# Reshaping a nanobody against a DUF1934 protein

A phenylalanine sits on a strand of our target, the DUF1934 domain-containing protein from Bacillaceae, with side chains from a nanobody's CDR1 and CDR2 gathered around it. What does this surface want from a binder? Nothing here has been assayed; every structure and every effect on binding is a model's prediction.

Target: MGRKGRVKVKGKQGIPVSIDFETLIKDPHGRDKISFQANGLYYKKDDVSYLLFDENHEDRKIKATMKIGKGEVTIIRNGGVMMRHQYRVNETTEGTFSNELGVFQTKAYTKKLQFLVSEGPLKGVLQLGYKLFVGDENAGSYNITVSIKEATI

Starting nanobody: EVQLVESGGGVVQPGGSLRLSCAASGFNFRQSMLYWYRQAAGIERELIAAIAGKTQTLYVDSVKGRFTISRDNSENTMYLQMNSLRAEDTGLYYCARLDLQPFFSGASDGDPDSWGQGTLVTVSS

Numbering runs sequentially along each chain, with no antibody scheme. Every replacement is made in the binder, on the parent sequence, meaning the best design so far.

## L58Q

L58, in CDR2, rests against target L101, G102 and that phenylalanine, F104. What is your verdict on L58Q: a help, a hindrance, or neither?

Neither, really, by prediction, so the parent sequence stays. Glutamine keeps the same neighbours, suggesting that leucine's hydrophobicity is dispensable here.

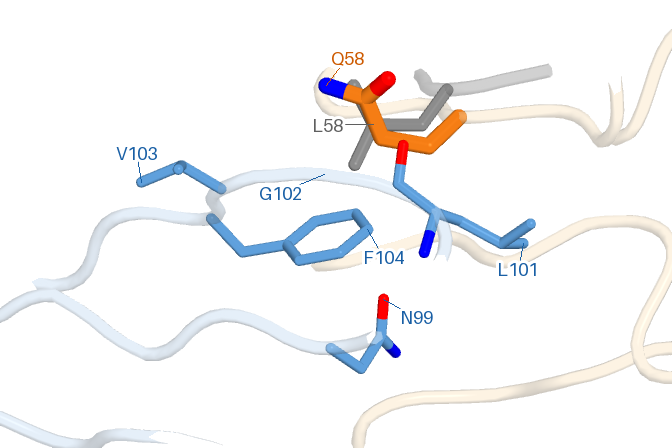
L58Q beside target L101, G102 and F104, with the old side chain gray, the new one orange and the target's residues blue. These views use one predicted model apiece and draw its polar contacts as dashes; the description keeps to bonds found in a majority of the models.

## Q31V/A52W/L58N

Q31, in CDR1, hydrogen-bonds to target D27 and the A139 backbone, while CDR2's A52 and L58 touch target F104. Is it true that Q31V/A52W/L58N would leave binding unaffected?

No, predicted binding rises, and this mutant becomes the parent sequence. V31 meets target V134, E137 and A139, and W52 extends to target T106 and V134. N58 hydrogen-bonds to the backbone of target V103, which the longer glutamine does not. Any of the three could contribute.

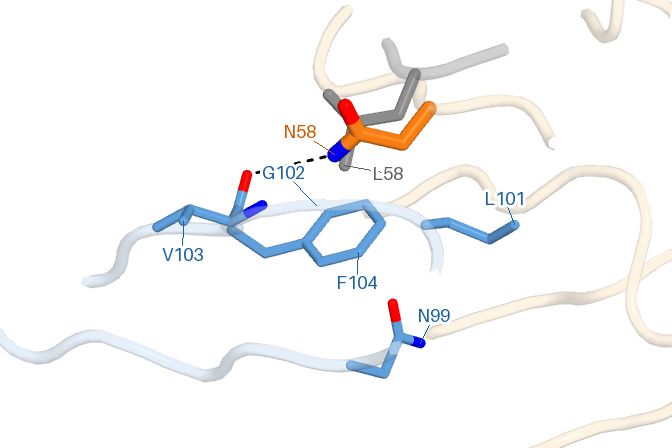
L58N beside target L101, G102, V103 and F104.

## W52A/T57A

In CDR2, W52 covers target F104, T106 and V134, and T57 only grazes the phenylalanine. Is binding preserved in W52A/T57A?

Preserved and improved, the model says, and both replacements carry forward. A52 keeps only target F104, and A57 has no lasting contact. The pose shifts, and binder N28 and Q101 gain hydrogen bonds to target D27. Shedding bulk may let the nanobody settle better, though neither replacement is tested alone.

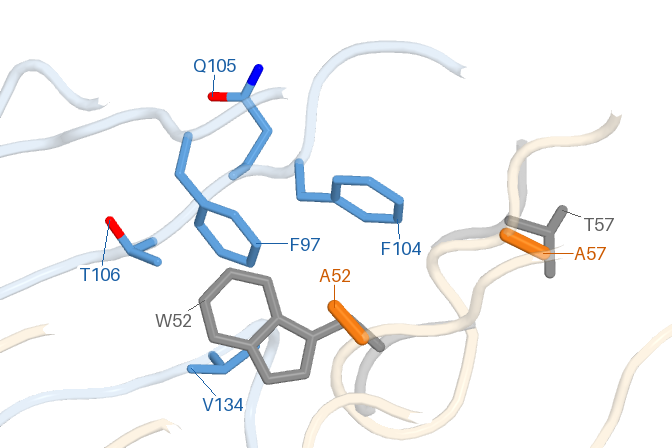
W52A/T57A near target F104, T106 and V134.

## M33Y/Q56F/Q101R

CDR1's M33 touches target F97 and F104, and CDR2's Q56 hydrogen-bonds to the backbone of target Q105. CDR3's Q101 lies against target I25 and Y142, bonding to D27 and the A139 backbone. Does M33Y/Q56F/Q101R undermine what the parent sequence does well?

Yes, predicted binding falls. Y33 adds target V134 and R101 pairs with target D32, but the hydrogen bonds of both glutamines disappear. Phenylalanine has no polar group to stand in at 56, which may be part of the cost.

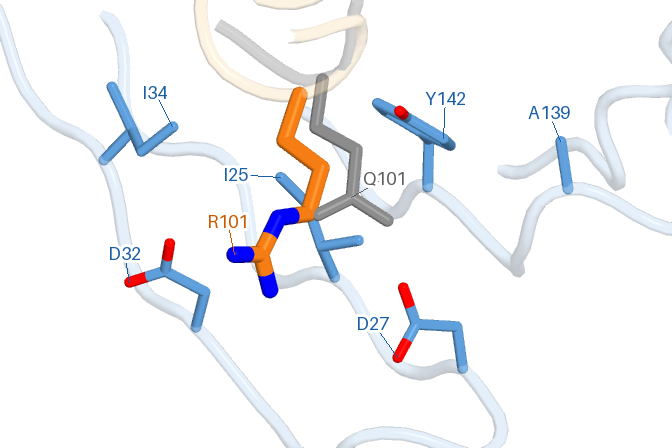
Q101R among target I25, D27, D32 and Y142.

## G110W

G110, in CDR3, just brushes target V81. Is G110W tolerated without loss of affinity?

No, predicted affinity drops sharply. Tryptophan reaches target I62, R77 and V81, but the binder moves, and its N28 and Q101 lose their bonds to target D27. The large, rigid ring probably fits only by displacing the rest of the interface.

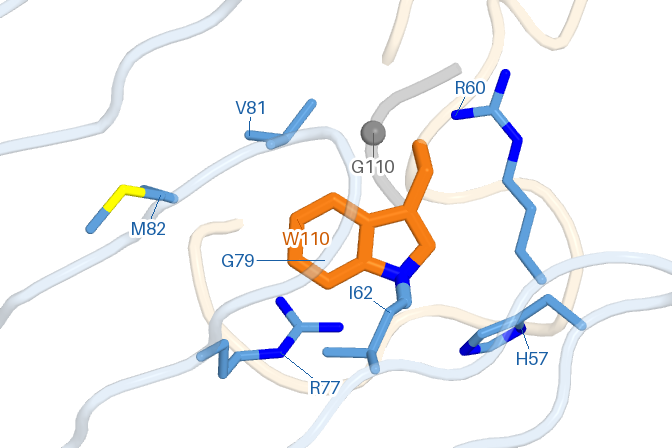
G110W near target I62, R77 and V81.

## V31Q/K54G

CDR1's V31 rests on target A139, and CDR2's K54 skims target E137. Would you call V31Q/K54G a help, a hindrance, or neither?

Neither, in the model, and the parent sequence stands. Q31 touches target A139 and G140, while G54 remains marginal. Hydrogen bonds to target D27 are lost and one to target R60 appears, perhaps in compensation. Neither old side chain seems essential.

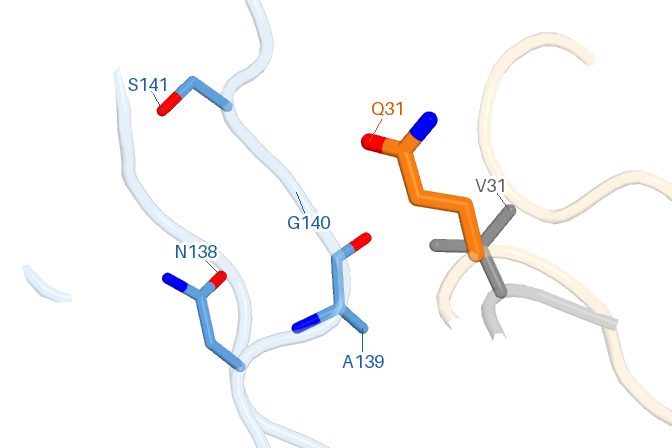
V31Q beside target A139 and G140.

## M33L/Q101R/D109N

Binder M33 touches target F97 and F104, and binder Q101 bonds to target D27. CDR3's D109 lies against target H57, R60 and I62, forming a salt bridge with the arginine. Is it true that M33L/Q101R/D109N would leave binding unaffected?

Yes, predicted binding is essentially unaffected, and the mutant is not adopted. L33 retains target F97, R101 retains target I25, and N109 keeps its neighbours without the salt bridge. The charge at 109 therefore looks optional.

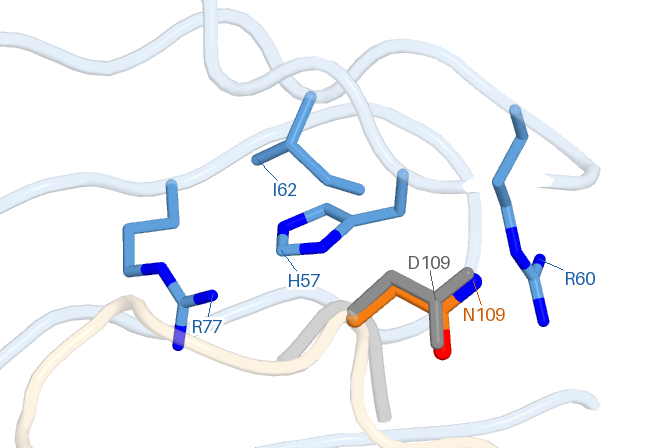
D109N beside target H57, R60 and I62.

## A50W/I51L/F103D

In CDR2, A50 sits against target F104, which I51 scarcely reaches. CDR3's F103 contacts target R77, V81 and F97, its backbone bonding to the arginine. Is binding preserved in A50W/I51L/F103D?

No, predicted binding is greatly reduced. The model cannot place this mutant reliably, so there are no contacts to interpret. Crowding at 50 and a charge on a largely hydrophobic patch at 103 are both plausible causes.

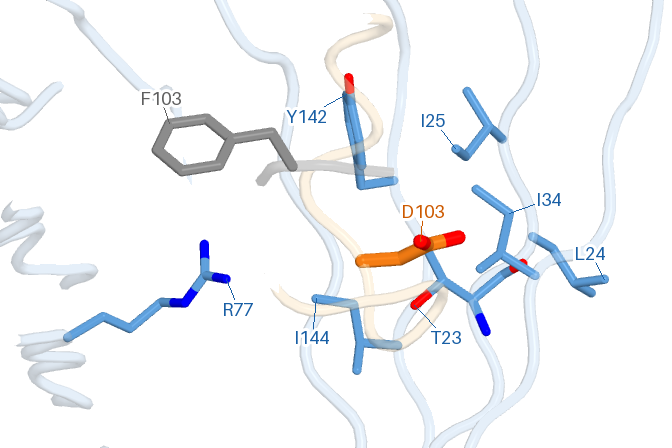
F103D, laid onto the earlier design's pose, near target I25, I34, R77 and Y142.

## A52I/G53F/Q56T

Within CDR2, A52 touches target F104, G53 grazes target V134 and E137, and Q56 bonds to the backbone of target Q105. Does A52I/G53F/Q56T undermine that arrangement?

Yes, and severely, by prediction. The nanobody takes a different pose, with I52 on target F97 and F104, F53 on target A139, and T56 bonding to target V134 and E137. The added bulk may be incompatible with the earlier fit.

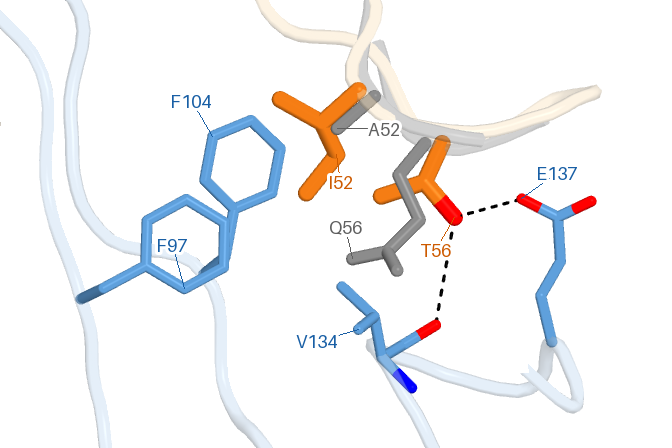
A52I/Q56T near target F97, F104, V134 and E137, with the old binder laid onto the new pose.

## N28T

N28, in CDR1, hydrogen-bonds to target D27 and touches target H29. Is N28T tolerated without loss of affinity?

Yes, computed affinity is about the same, and the parent sequence remains. Threonine keeps only the histidine contact, and binder R30 loses its salt bridge to target E137. Neither lost polar link appears to contribute much.

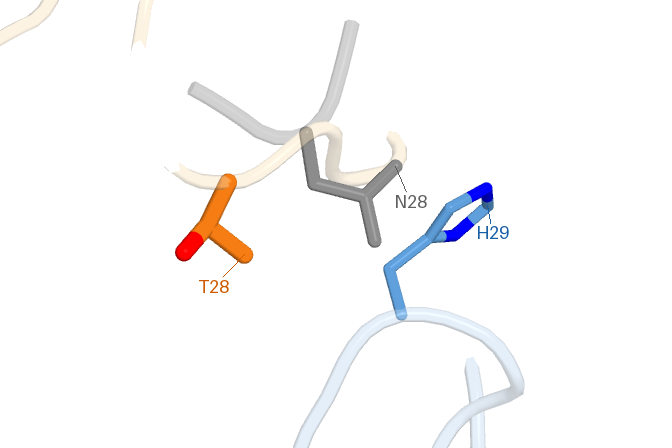
N28T beside target H29, with the old binder laid onto the new pose.

## D109P

Return to CDR3's D109, against target H57, R60 and I62. What is your verdict on D109P: help, hindrance, or neither?

A large predicted hindrance. Proline meets target I62, R77 and M83 in a shifted pose, and binder Q101 and F103 lose their bonds to target D27 and R77, respectively. Since the mutant carrying asparagine does without the salt bridge, proline's constrained backbone is a likelier cause than the missing charge.

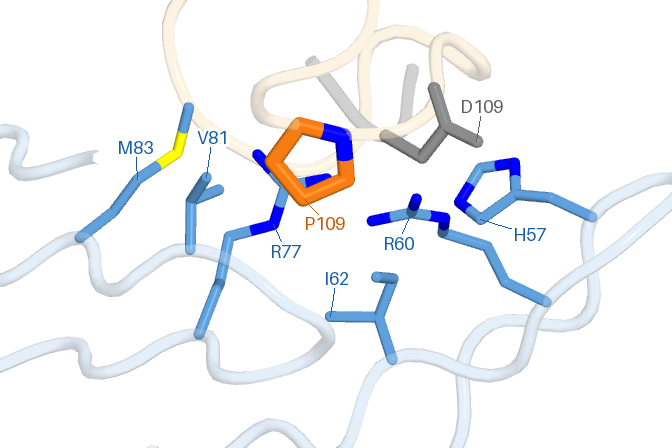
D109P among target R60, I62, R77 and M83.

## R30Y/A52M/Y59M

CDR1's R30 forms a salt bridge with target E137. In CDR2, A52 touches target F104 and Y59 brushes target L101. Is it true that R30Y/A52M/Y59M would leave binding unaffected?

No, binding is expected to drop. Y30 touches the glutamate without pairing charges, M52 spreads onto target Q105, T106 and V134, and M59 stays peripheral. The contacts do not clearly explain this, since N28T loses the same salt bridge at little cost.

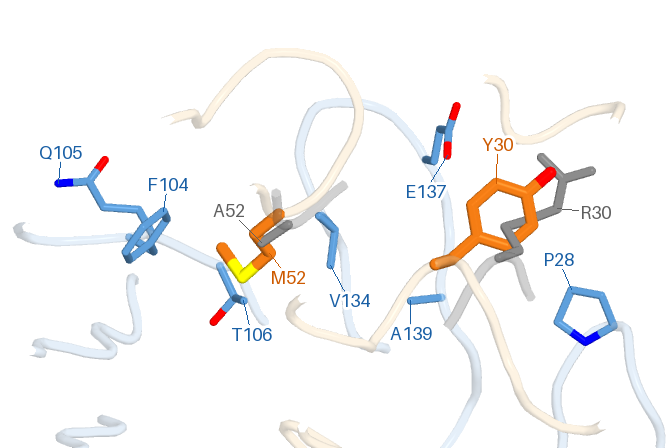
R30Y/A52M near target F104, T106, V134 and E137.

## V31Q/M33L/F103I

Binder V31 touches target A139, binder M33 meets target F97 and F104, and binder F103 lies on target R77, V81 and F97. Is binding preserved in V31Q/M33L/F103I?

No, modelled binding is far weaker. The pose shifts, taking Q31 to target Y142 and I103 to target I75, while L33 keeps only target F104. V31Q and M33L each appear in tolerated mutants, so suspicion falls on losing the ring at 103, though that is not isolated.

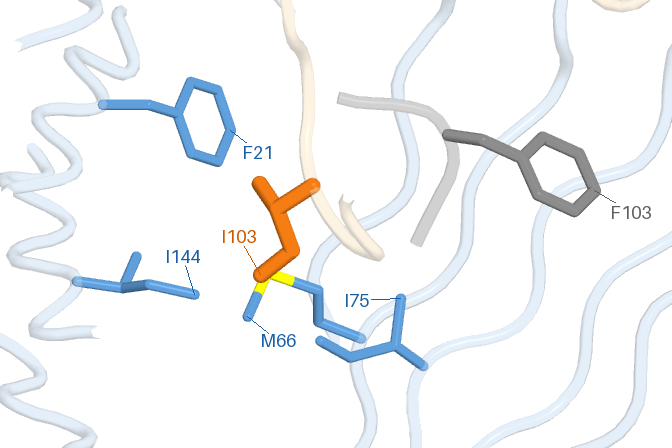
F103I near target F21, M66 and I75, with the old binder laid onto the new pose.

## P102L

P102, in CDR3, leans on target I34. Does P102L undermine what the parent sequence does well?

No, it builds on it, with stronger predicted binding, and becomes the parent sequence. Leucine keeps target I34, which binder S105 now also touches, and binder F103 gains target M83. Releasing proline's constraint may let the loop settle while preserving a hydrophobic contact.

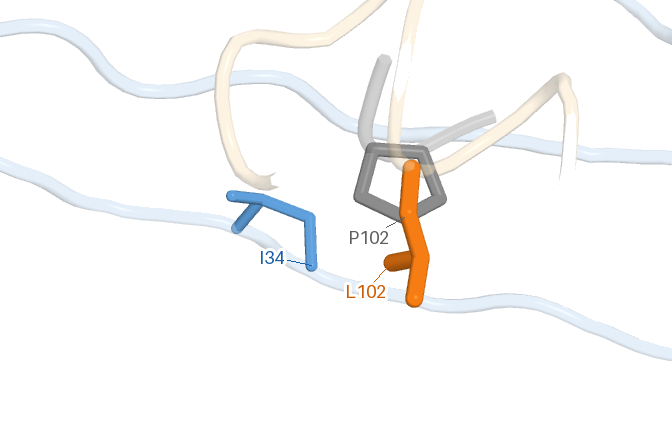
P102L beside target I34.

## Q101R

CDR3's Q101 still lies on target I25 and Y142, bonding to D27 and the A139 backbone. Is Q101R alone tolerated without loss of affinity?

Yes, predicted affinity hardly changes, and glutamine stays. Arginine keeps the packing and forms salt bridges with target D27 and D32. These may merely repay the lost hydrogen bonds and the cost of stripping water from charges.

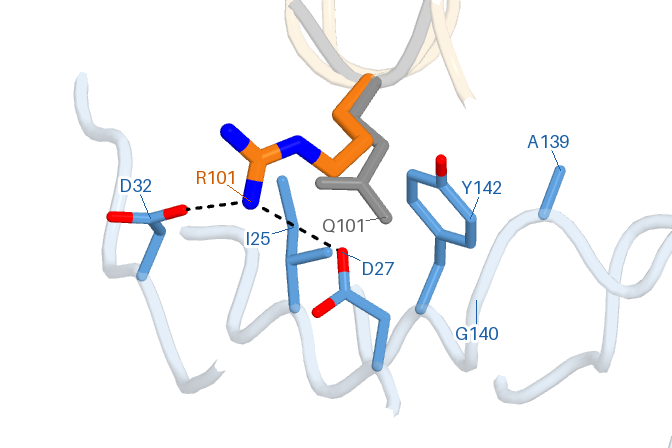
Q101R among target I25, D27, D32 and Y142.

## V31F/S105L

CDR1's V31 touches target A139, and CDR3's S105 touches target T23 and I34. Is V31F/S105L a help, a hindrance, or neither?

A hindrance, the model predicts. F31 spans target N138, A139 and G140, and L105 reaches target Y142 and I144 while leaving I34. Binder L100 comes away from target F97 and V134, so the larger side chains may prop open existing packing.

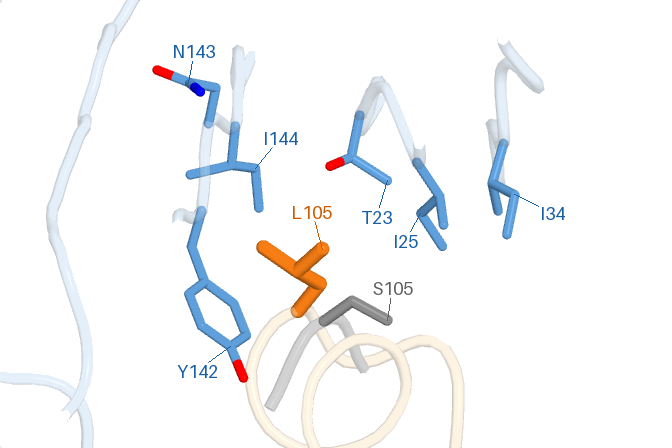
S105L among target T23, I34, Y142 and I144.

## A50V/Y59F/F103P

In CDR2, A50 meets target F104 and Y59 skims target L101. CDR3's F103 now contacts target R77, V81, M83 and F97. Is it true that A50V/Y59F/F103P would leave binding unaffected?

No, predicted binding falls steeply, and the pose shifts. V50 adds target L101 and F59 stays marginal, while P103 only grazes target R77, Y87 and Y130, without the backbone bond to the arginine. Losing the aromatic ring is again a likely cause, though valine at 50 may contribute.

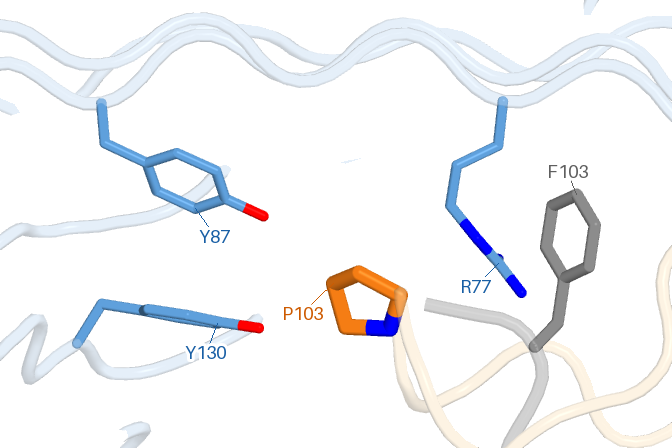
F103P near target R77, Y87 and Y130, with the old binder laid onto the new pose.

## G110L

CDR3's G110 still makes only glancing contact with target V81. Is G110L tolerated without loss of affinity?

Yes, computed affinity is about level, and the parent sequence is kept. Leucine rests on target V81 and F97, while binder F103 loses that valine, possibly an even trade. Unlike tryptophan, this smaller, more flexible side chain seems to fit the existing pose.

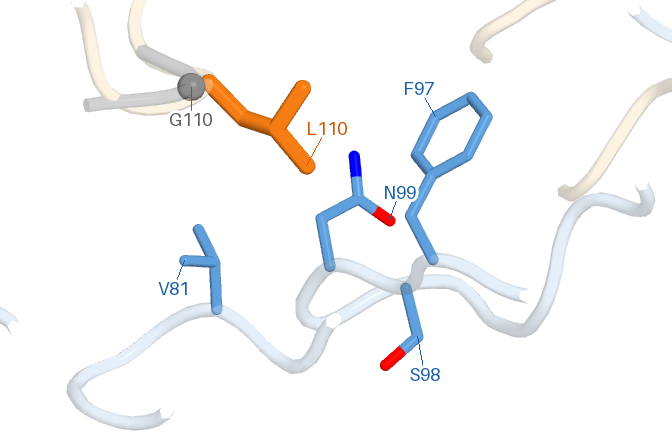
G110L beside target V81 and F97.

## What this target wants

The best design overall is the P102L mutant, which carries Q31V/T57A/L58N/P102L relative to the start. It is predicted to bind far better than the starting nanobody, with a confidently modelled interface.

Final nanobody: EVQLVESGGGVVQPGGSLRLSCAASGFNFRVSMLYWYRQAAGIERELIAAIAGKTQANYVDSVKGRFTISRDNSENTMYLQMNSLRAEDTGLYYCARLDLQLFFSGASDGDPDSWGQGTLVTVSS

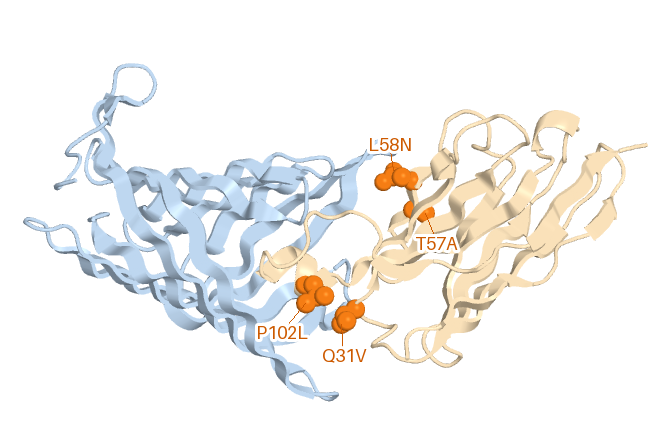
The final complex, with the target pale blue, the binder pale orange and the side chains that differ from the start as orange spheres.

Around target F104, the predictions favor compact packing from binder M33, A50 and A52, flanked by amides at Q56 and N58 that hydrogen-bond to the target's backbone. Tryptophan at 52 appears in an improved mutant, but the one restoring alanine alongside T57A does better still.

In CDR3, they favor hydrophobic side chains across the target's strands: L100 on target F97 and V134, leucine over proline at 102 beside target I34, and the rings of binder F103 and F104 on target M83 and F97. Polar positions look more forgiving, with glutamine or arginine serving at binder 101, and aspartate or asparagine at 109.

The predictions argue against proline at binder 109 and tryptophan at 110. Less certainly, because the replacements come in groups, they argue against replacing binder F103 or Q56, enlarging A50, or adding bulk at 31 and 105 together. A side chain's new contacts have to be weighed against what the rest of the binder gives up to accommodate it.